Biochemist: The target is the phenylalanyl-tRNA synthase alpha chain from Gammaproteobacteria: MLVLLLEEFLDKSKSEETMQHLKELADKAKSAINSIENNSLVALDEIRVEYFGKKGHFTQLMQELRNIAAEERPIVGAKINEVKQLVLEFLNTKKAEWEQAELNAKLEKERIDVTLPGKKIEKADYTQLP

The starting antibody Fv, numbered sequentially along each chain, is: VH: EVQLQESGPSLVKPSQTLSLTCSVTGDSITSDILSWIRKFPGNKLEYMGYIFDDGDAEYHPSLKSRISITRDTSKNQHYLQLSSVTTEDTATYYCANLDLEYWGEGTLVTVSA VL: DIVLTQSPATLSVTPGDSVSLSCRASQSVSKNLHWYQQKSHESPRLLIKYASMLESGIPSRFSGSGSGTDFTLSINSVETEDFGMYFCQQSYQMRFTFGGGTKLEIK

The predicted pose of the binder on its target:
């Protein structure tokens, strides 16, 4: 009885360690993304590879399932997949936001070039009387 | 870049053991959790199990009595063995990473007398 | 095991049509639902992960939606290269399961 209860307690501690590690990785990923300067899409993709790539931190976290009792592995694995989805959604939201801002800046620059003083569409302000 | 390639006999007789190899090549694979999946005639896919980098494996309960997934780290290879096969084990067999993002080309195994 | 039911079993369409494929789970899988394409004599190819996230290199005419038990893969203006089998797969439980597939074929 006591030995069985102690073994169950130890298994729960391993699950809790992996869940804490998962939380720490998610927080670090979000912090790294929020620390990117100049909305760099290159830096953002480097973080994606670091965490979600074939050798990424979340990919390697799955190996910790081997230290968890077989009946708990599906639960912990499911939580890892859920957190991966949430962090990746955050990253992709930033990517879309920064891509849209880059597109808007390019379109605004092209619009300004058409209206330069030497080609002023409002040239009529100087030569027309309406 | 990671590449997965299945190999093994394409014909196996009933009651024998089906044995397949998944070879992993690429610039950065030193440890992966790898999966085995099979696709039956009629397009039904079945997830068979996976293996951790230390050799501990998890299996689908319906296969647990007949299946063995093992690895040889020095050869960067993973192995599937399925014992006591019947014609119902005729399928295309694939290896993939745990999250099923990268798949091998697959190998058709026919179980026939 | 979580059962994924795909419908319809077969879709016959003309290139340029837009289509929707359904996947229904026997219990909630949250957003842990993924879509694969498999053409004849090829391996499955991941199209969409986590219900709606388009994989790199996949054309933007593919999109996915849903959460919980009901999921949809949409193809806007089907191209000839899109014909083949489409499968959904859940990762909500580590004992992954697949849907029975939808065959997209030329009318």

Structural biologist: All structures and binding effects here are computed rather than measured.

Biochemist: For heavy p.Ile33Pro + p.Tyr102Gly, which way does predicted binding move?

Structural biologist: Sharply downward. In the parent sequence, heavy Ile33 rests against target Met62 and Gln63, and heavy Tyr102 against target Lys54. The variant cannot be placed reliably. Proline restricts the backbone and glycine removes a side chain, so either could be responsible.

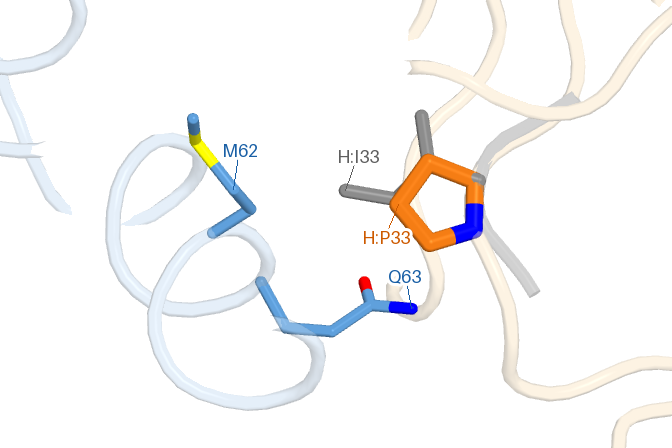
Heavy p.Ile33Pro overlaid on the parent's pose near target Met62 and Gln63, with the old side chain gray, the new one orange and target residues blue. The close-ups each come from a single predicted structure, whose polar contacts are dashed; some don't hold up in repeat predictions, and the text doesn't count them.

Biochemist: Suppose the parent sequence acquires heavy p.Ser31Asp + p.Asp56His. Where would binding go?

Structural biologist: Probably nowhere; the prediction stays about flat. Heavy Asp31 makes a backbone hydrogen bond to target Gln63, which serine only grazed. Heavy His56 gives up aspartate's salt bridge to target Arg73, and heavy Val2 leaves target Lys54. Gains and losses may cancel, and the parent stays.

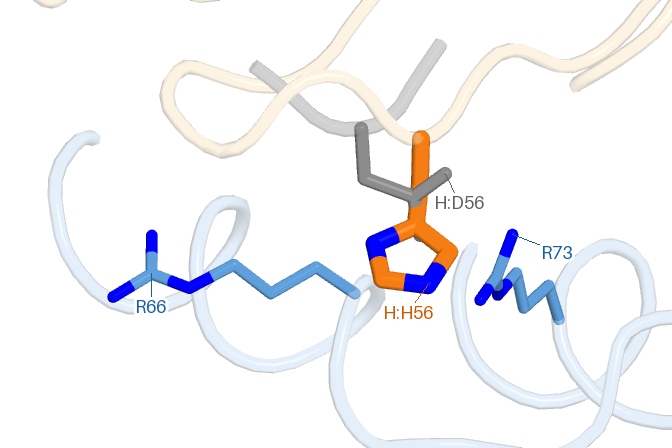
Heavy p.Asp56His with target Arg66 and Arg73.

Biochemist: Does heavy p.Asp56Glu + light p.Tyr50Trp favour binding or disfavour it?

Structural biologist: Disfavours it, in the model. Heavy Glu56 keeps the bridge to target Arg73, and the larger light Trp50 reaches target Leu88 as well as Gln85. However, heavy Glu58 stops packing against that arginine. The longer acid may disturb its neighbour, though neither substitution is tested alone.

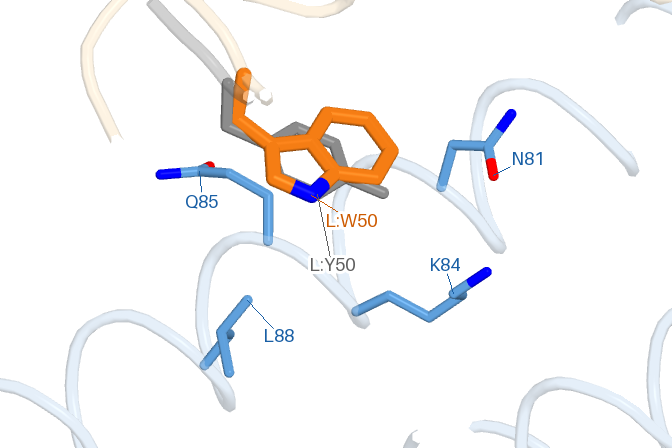
Light p.Tyr50Trp with target Asn81, Lys84, Gln85 and Leu88.

Biochemist: Does heavy p.Phe52Tyr + p.Asp99Thr make the binder less effective?

Structural biologist: Yes, far less by prediction, and no dependable pose emerges. Heavy Phe52 normally lies against target Gln63, Leu65 and Arg66, while heavy Asp99 pairs with target Lys84. An added hydroxyl may fit poorly, and threonine cannot supply the charge.

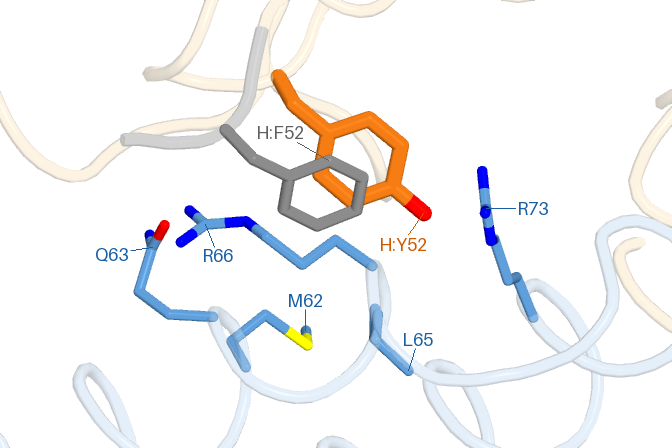
Heavy p.Phe52Tyr with target Met62, Gln63, Leu65, Arg66 and Arg73.

Biochemist: What is the direction for heavy p.Ile33Val + light p.Asn32Leu?

Structural biologist: Upward: predicted binding improves, and this design becomes the parent sequence. Light Asn32 only brushed target Asn81 and Glu82, whereas leucine packs against both and Gln85. Polar side chains have hydrocarbon stems, which leucine plausibly covers. The smaller heavy Val33 keeps target Gln63 but loses Met62 here.

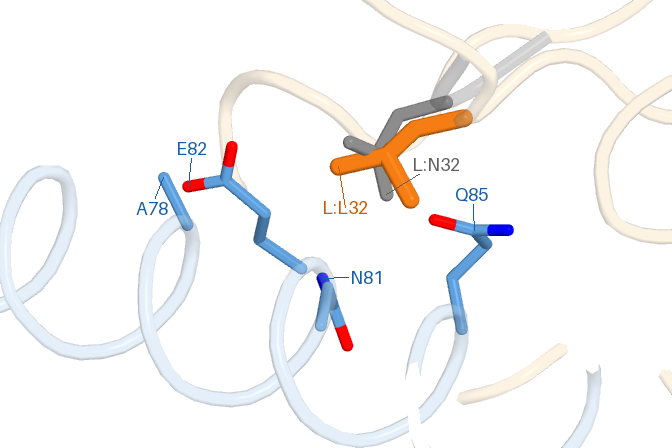
Light p.Asn32Leu with target Ala78, Asn81, Glu82 and Gln85.

Biochemist: If that parent takes on heavy p.Ser28Tyr + p.Tyr50Gln, what would happen?

Structural biologist: Predicted binding would most likely fall steeply, with the pose left uncertain. Heavy Ser28 only skims target Lys55, and heavy Tyr50 target Arg73, so these contacts hardly explain it. The changes in bulk might reshape the loops.

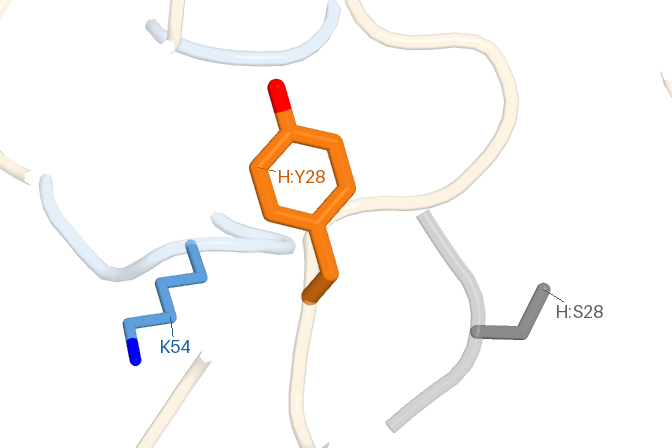
Heavy p.Ser28Tyr overlaid on the parent's pose near target Lys54.

Biochemist: Is heavy p.Leu34Trp + light p.Arg95Gln favourable or unfavourable?

Structural biologist: Neither, the prediction suggests. Neither position touches the target consistently, before or after. A backbone hydrogen bond that the current parent makes from heavy Ser31 to target Gln63 disappears without evident cost. The pair is not kept.

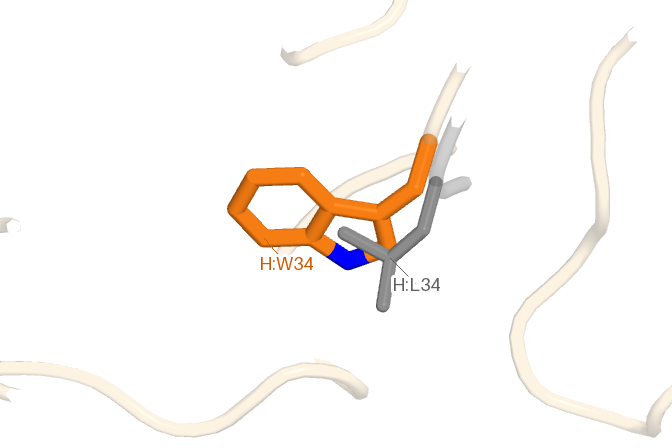
Heavy p.Leu34Trp, with no target residue close enough to draw.

Biochemist: Does heavy p.Ser28Ile + light p.Ser91Glu weaken the binder?

Structural biologist: Yes, it is predicted to be less effective. Heavy Ile28 loses serine's faint touch on target Lys55. Light Glu91 keeps the backbone hydrogen bond to target Asn81 and adds further hydrogen bonding and packing there. The contacts don't explain the decline, though partly burying a charge could be costly.

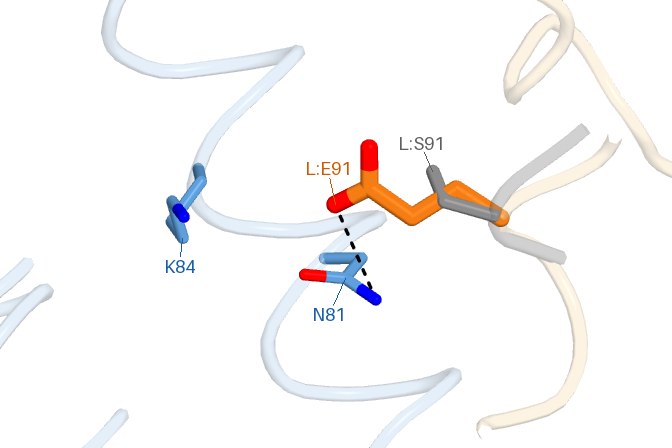
Light p.Ser91Glu with target Asn81 and Lys84.

Biochemist: Which way does binding shift with heavy p.Ser31Leu + p.Asp32His?

Structural biologist: No clear shift is predicted, so the parent stands. Heavy Leu31 trades the backbone bond to target Gln63 for packing on Lys55, which also gains a salt bridge from heavy Asp27. Heavy position 32 stays marginal, grazing target Lys54 and Gln63 instead of Thr59 and Gln63. This edge seems to allow alternative arrangements.

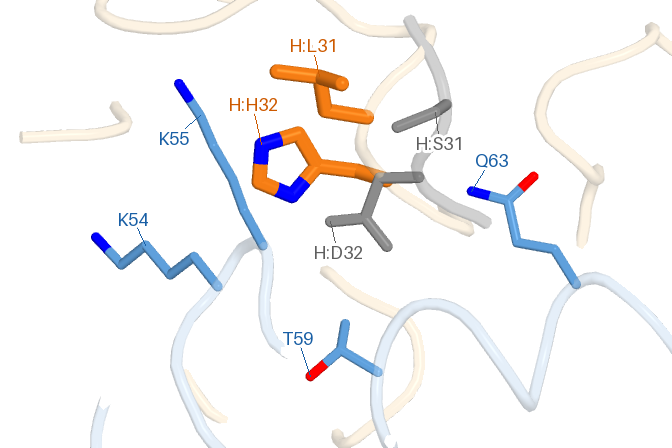
Heavy p.Ser31Leu + p.Asp32His with target Lys54, Lys55, Thr59 and Gln63.

Biochemist: Imagine adding heavy p.Tyr50Phe + p.Glu58Leu. Where would binding head?

Structural biologist: Far downward, the model suggests. Heavy Glu58 packed against target Arg73 and formed a salt bridge with it, while heavy Tyr50 grazed it. Neither replacement holds a steady contact, plausibly because arginine wants polar partners. Further away, light Lys31 loses its bridge to target Glu89, and light Leu32 its packing on target Gln85.

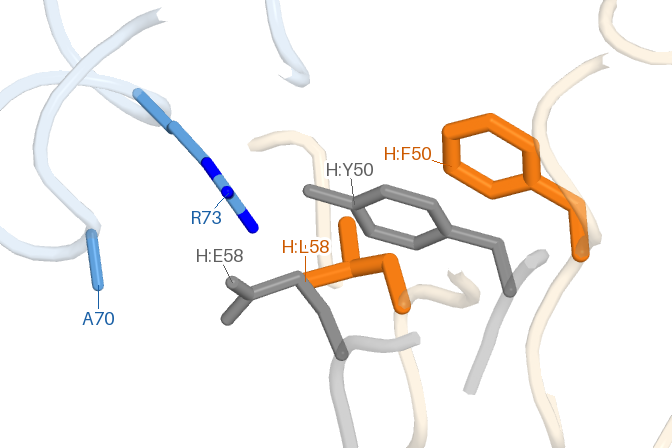
Heavy p.Tyr50Phe + p.Glu58Leu with target Ala70 and Arg73.

Biochemist: Does light p.Ser52Asn + p.Phe96Tyr help or hinder?

Structural biologist: It helps predicted binding, and both substitutions join the parent sequence. Light position 52 makes no lasting target contact either way. Light Tyr96 just reaches target Asn81, which phenylalanine did not. Its hydroxyl could suit that amide, but so faint a contact is thin evidence.

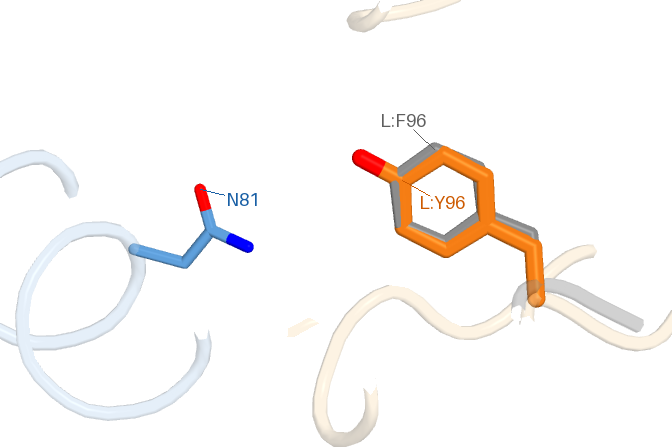
Light p.Phe96Tyr with target Asn81.

Biochemist: Is the binder less effective with heavy p.Val33Ile + light p.Leu32Ser?

Structural biologist: Yes, according to the prediction. Heavy Ile33 regains target Met62, but light Ser32 merely brushes target Asn81, where leucine covered Asn81, Glu82 and Gln85. This fits the idea that light Leu32 drove the earlier gain, although heavy position 33 changes both times.

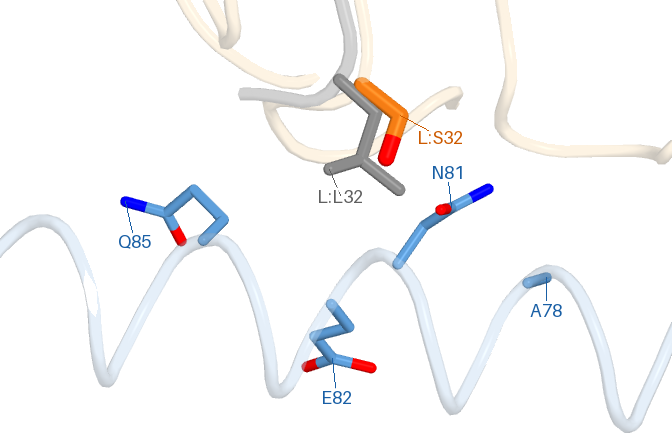
Light p.Leu32Ser with target Ala78, Asn81, Glu82 and Gln85.

Biochemist: What direction does binding take with heavy p.Asp56Thr + light p.Tyr50Leu?

Structural biologist: Predicted binding deteriorates greatly, and the complex has no trustworthy arrangement. Threonine cannot replace the bridge from heavy Asp56 to target Arg73, and leucine lacks the ring that light Tyr50 now lays against target Gln85 and Leu88. The heavy His56 design tolerated losing that bridge, so the ring may matter more.

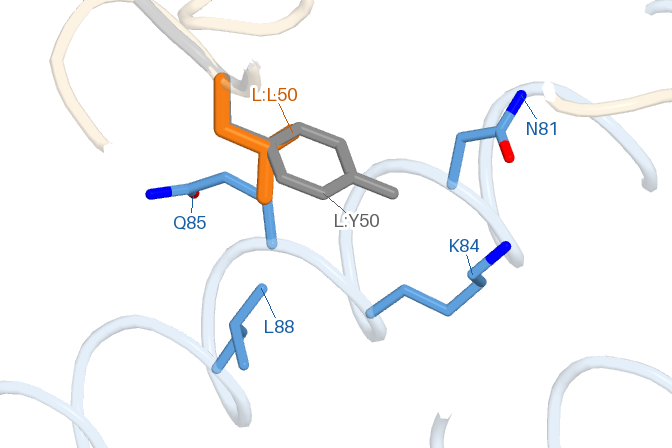
Light p.Tyr50Leu overlaid on the parent's pose near target Asn81, Lys84, Gln85 and Leu88.

Biochemist: Were the parent to acquire heavy p.Asp53Trp + light p.Ser91Leu, how would binding respond?

Structural biologist: A large drop is expected. Heavy Asp53 packs on target Gln63, makes a backbone hydrogen bond to it and pairs with target Arg66; tryptophan keeps none of this. Light Leu91 retains the backbone bond to target Asn81 and adds packing, so the lost acid is the likelier cause.

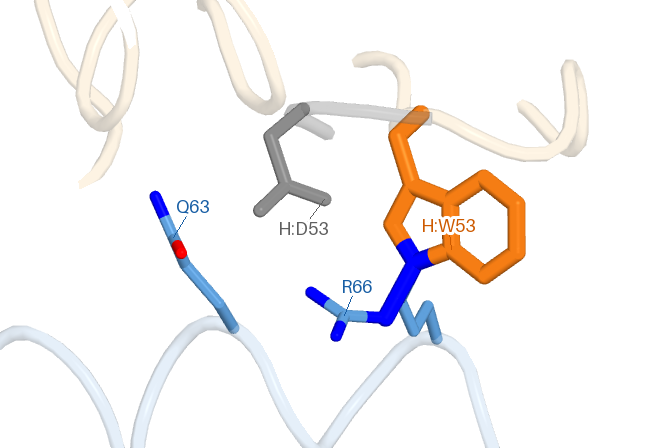
Heavy p.Asp53Trp with target Gln63 and Arg66.

Biochemist: Does light p.Ser91His + p.Met94Leu work for binding or against it?

Structural biologist: For it, in the model, and both are kept. Light His91 preserves the backbone bond to target Asn81. Light Leu94 only skims target Leu65 and Pro74, where methionine packed on Pro74 and Gly77. The new contacts come from neighbours: light Tyr92 meets target Ala78 and Glu82, and light Gln93 meets target Pro74. The loop may settle better as a whole.

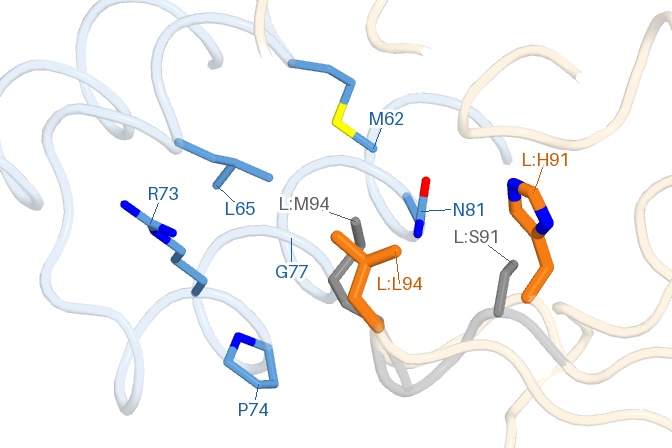
Light p.Ser91His + p.Met94Leu with target Met62, Leu65, Arg73, Pro74, Gly77 and Asn81.

Biochemist: Which design is best overall?

Structural biologist: That one, with a confidently modelled interface and predicted binding far better than the start. It carries heavy p.Ile33Val and light p.Asn32Leu + p.Ser52Asn + p.Ser91His + p.Met94Leu + p.Phe96Tyr.

Its sequence is: VH: EVQLQESGPSLVKPSQTLSLTCSVTGDSITSDVLSWIRKFPGNKLEYMGYIFDDGDAEYHPSLKSRISITRDTSKNQHYLQLSSVTTEDTATYYCANLDLEYWGEGTLVTVSA VL: DIVLTQSPATLSVTPGDSVSLSCRASQSVSKLLHWYQQKSHESPRLLIKYANMLESGIPSRFSGSGSGTDFTLSINSVETEDFGMYFCQQHYQLRYTFGGGTKLEIK

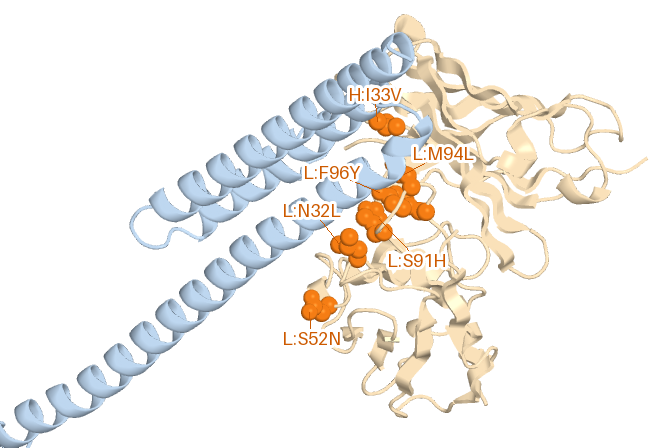
The whole final complex, with the target pale blue, the binder pale orange and side chains that differ from the start as orange spheres.

Biochemist: What does this target want from a binder?

Structural biologist: The predictions favour acids facing its basic residues: heavy Asp53 and Asp54 at target Arg66, heavy Asp56 and Glu58 at target Arg73, and heavy Asp99 at target Lys84. Nonpolar packing accompanies them, with heavy Phe52 against target Gln63, Leu65 and Arg66, and heavy Val33 and Leu98 reaching target Met62 in the final model.

Along the target helix from Asn81 to Glu89, they favour a hydrophobic side chain like light Leu32, the ring of light Tyr50, and light Lys31 opposite Glu89. Target Asn81 takes hydrogen bonds from light Tyr96 and, through the backbone, light His91.

They argue against replacing heavy Asp53 or Glu58 with hydrophobic residues, shrinking light Leu32 or Tyr50, and assuming that extra contacts mean improvement. Since every substitution comes paired with another, these individual preferences remain inferences.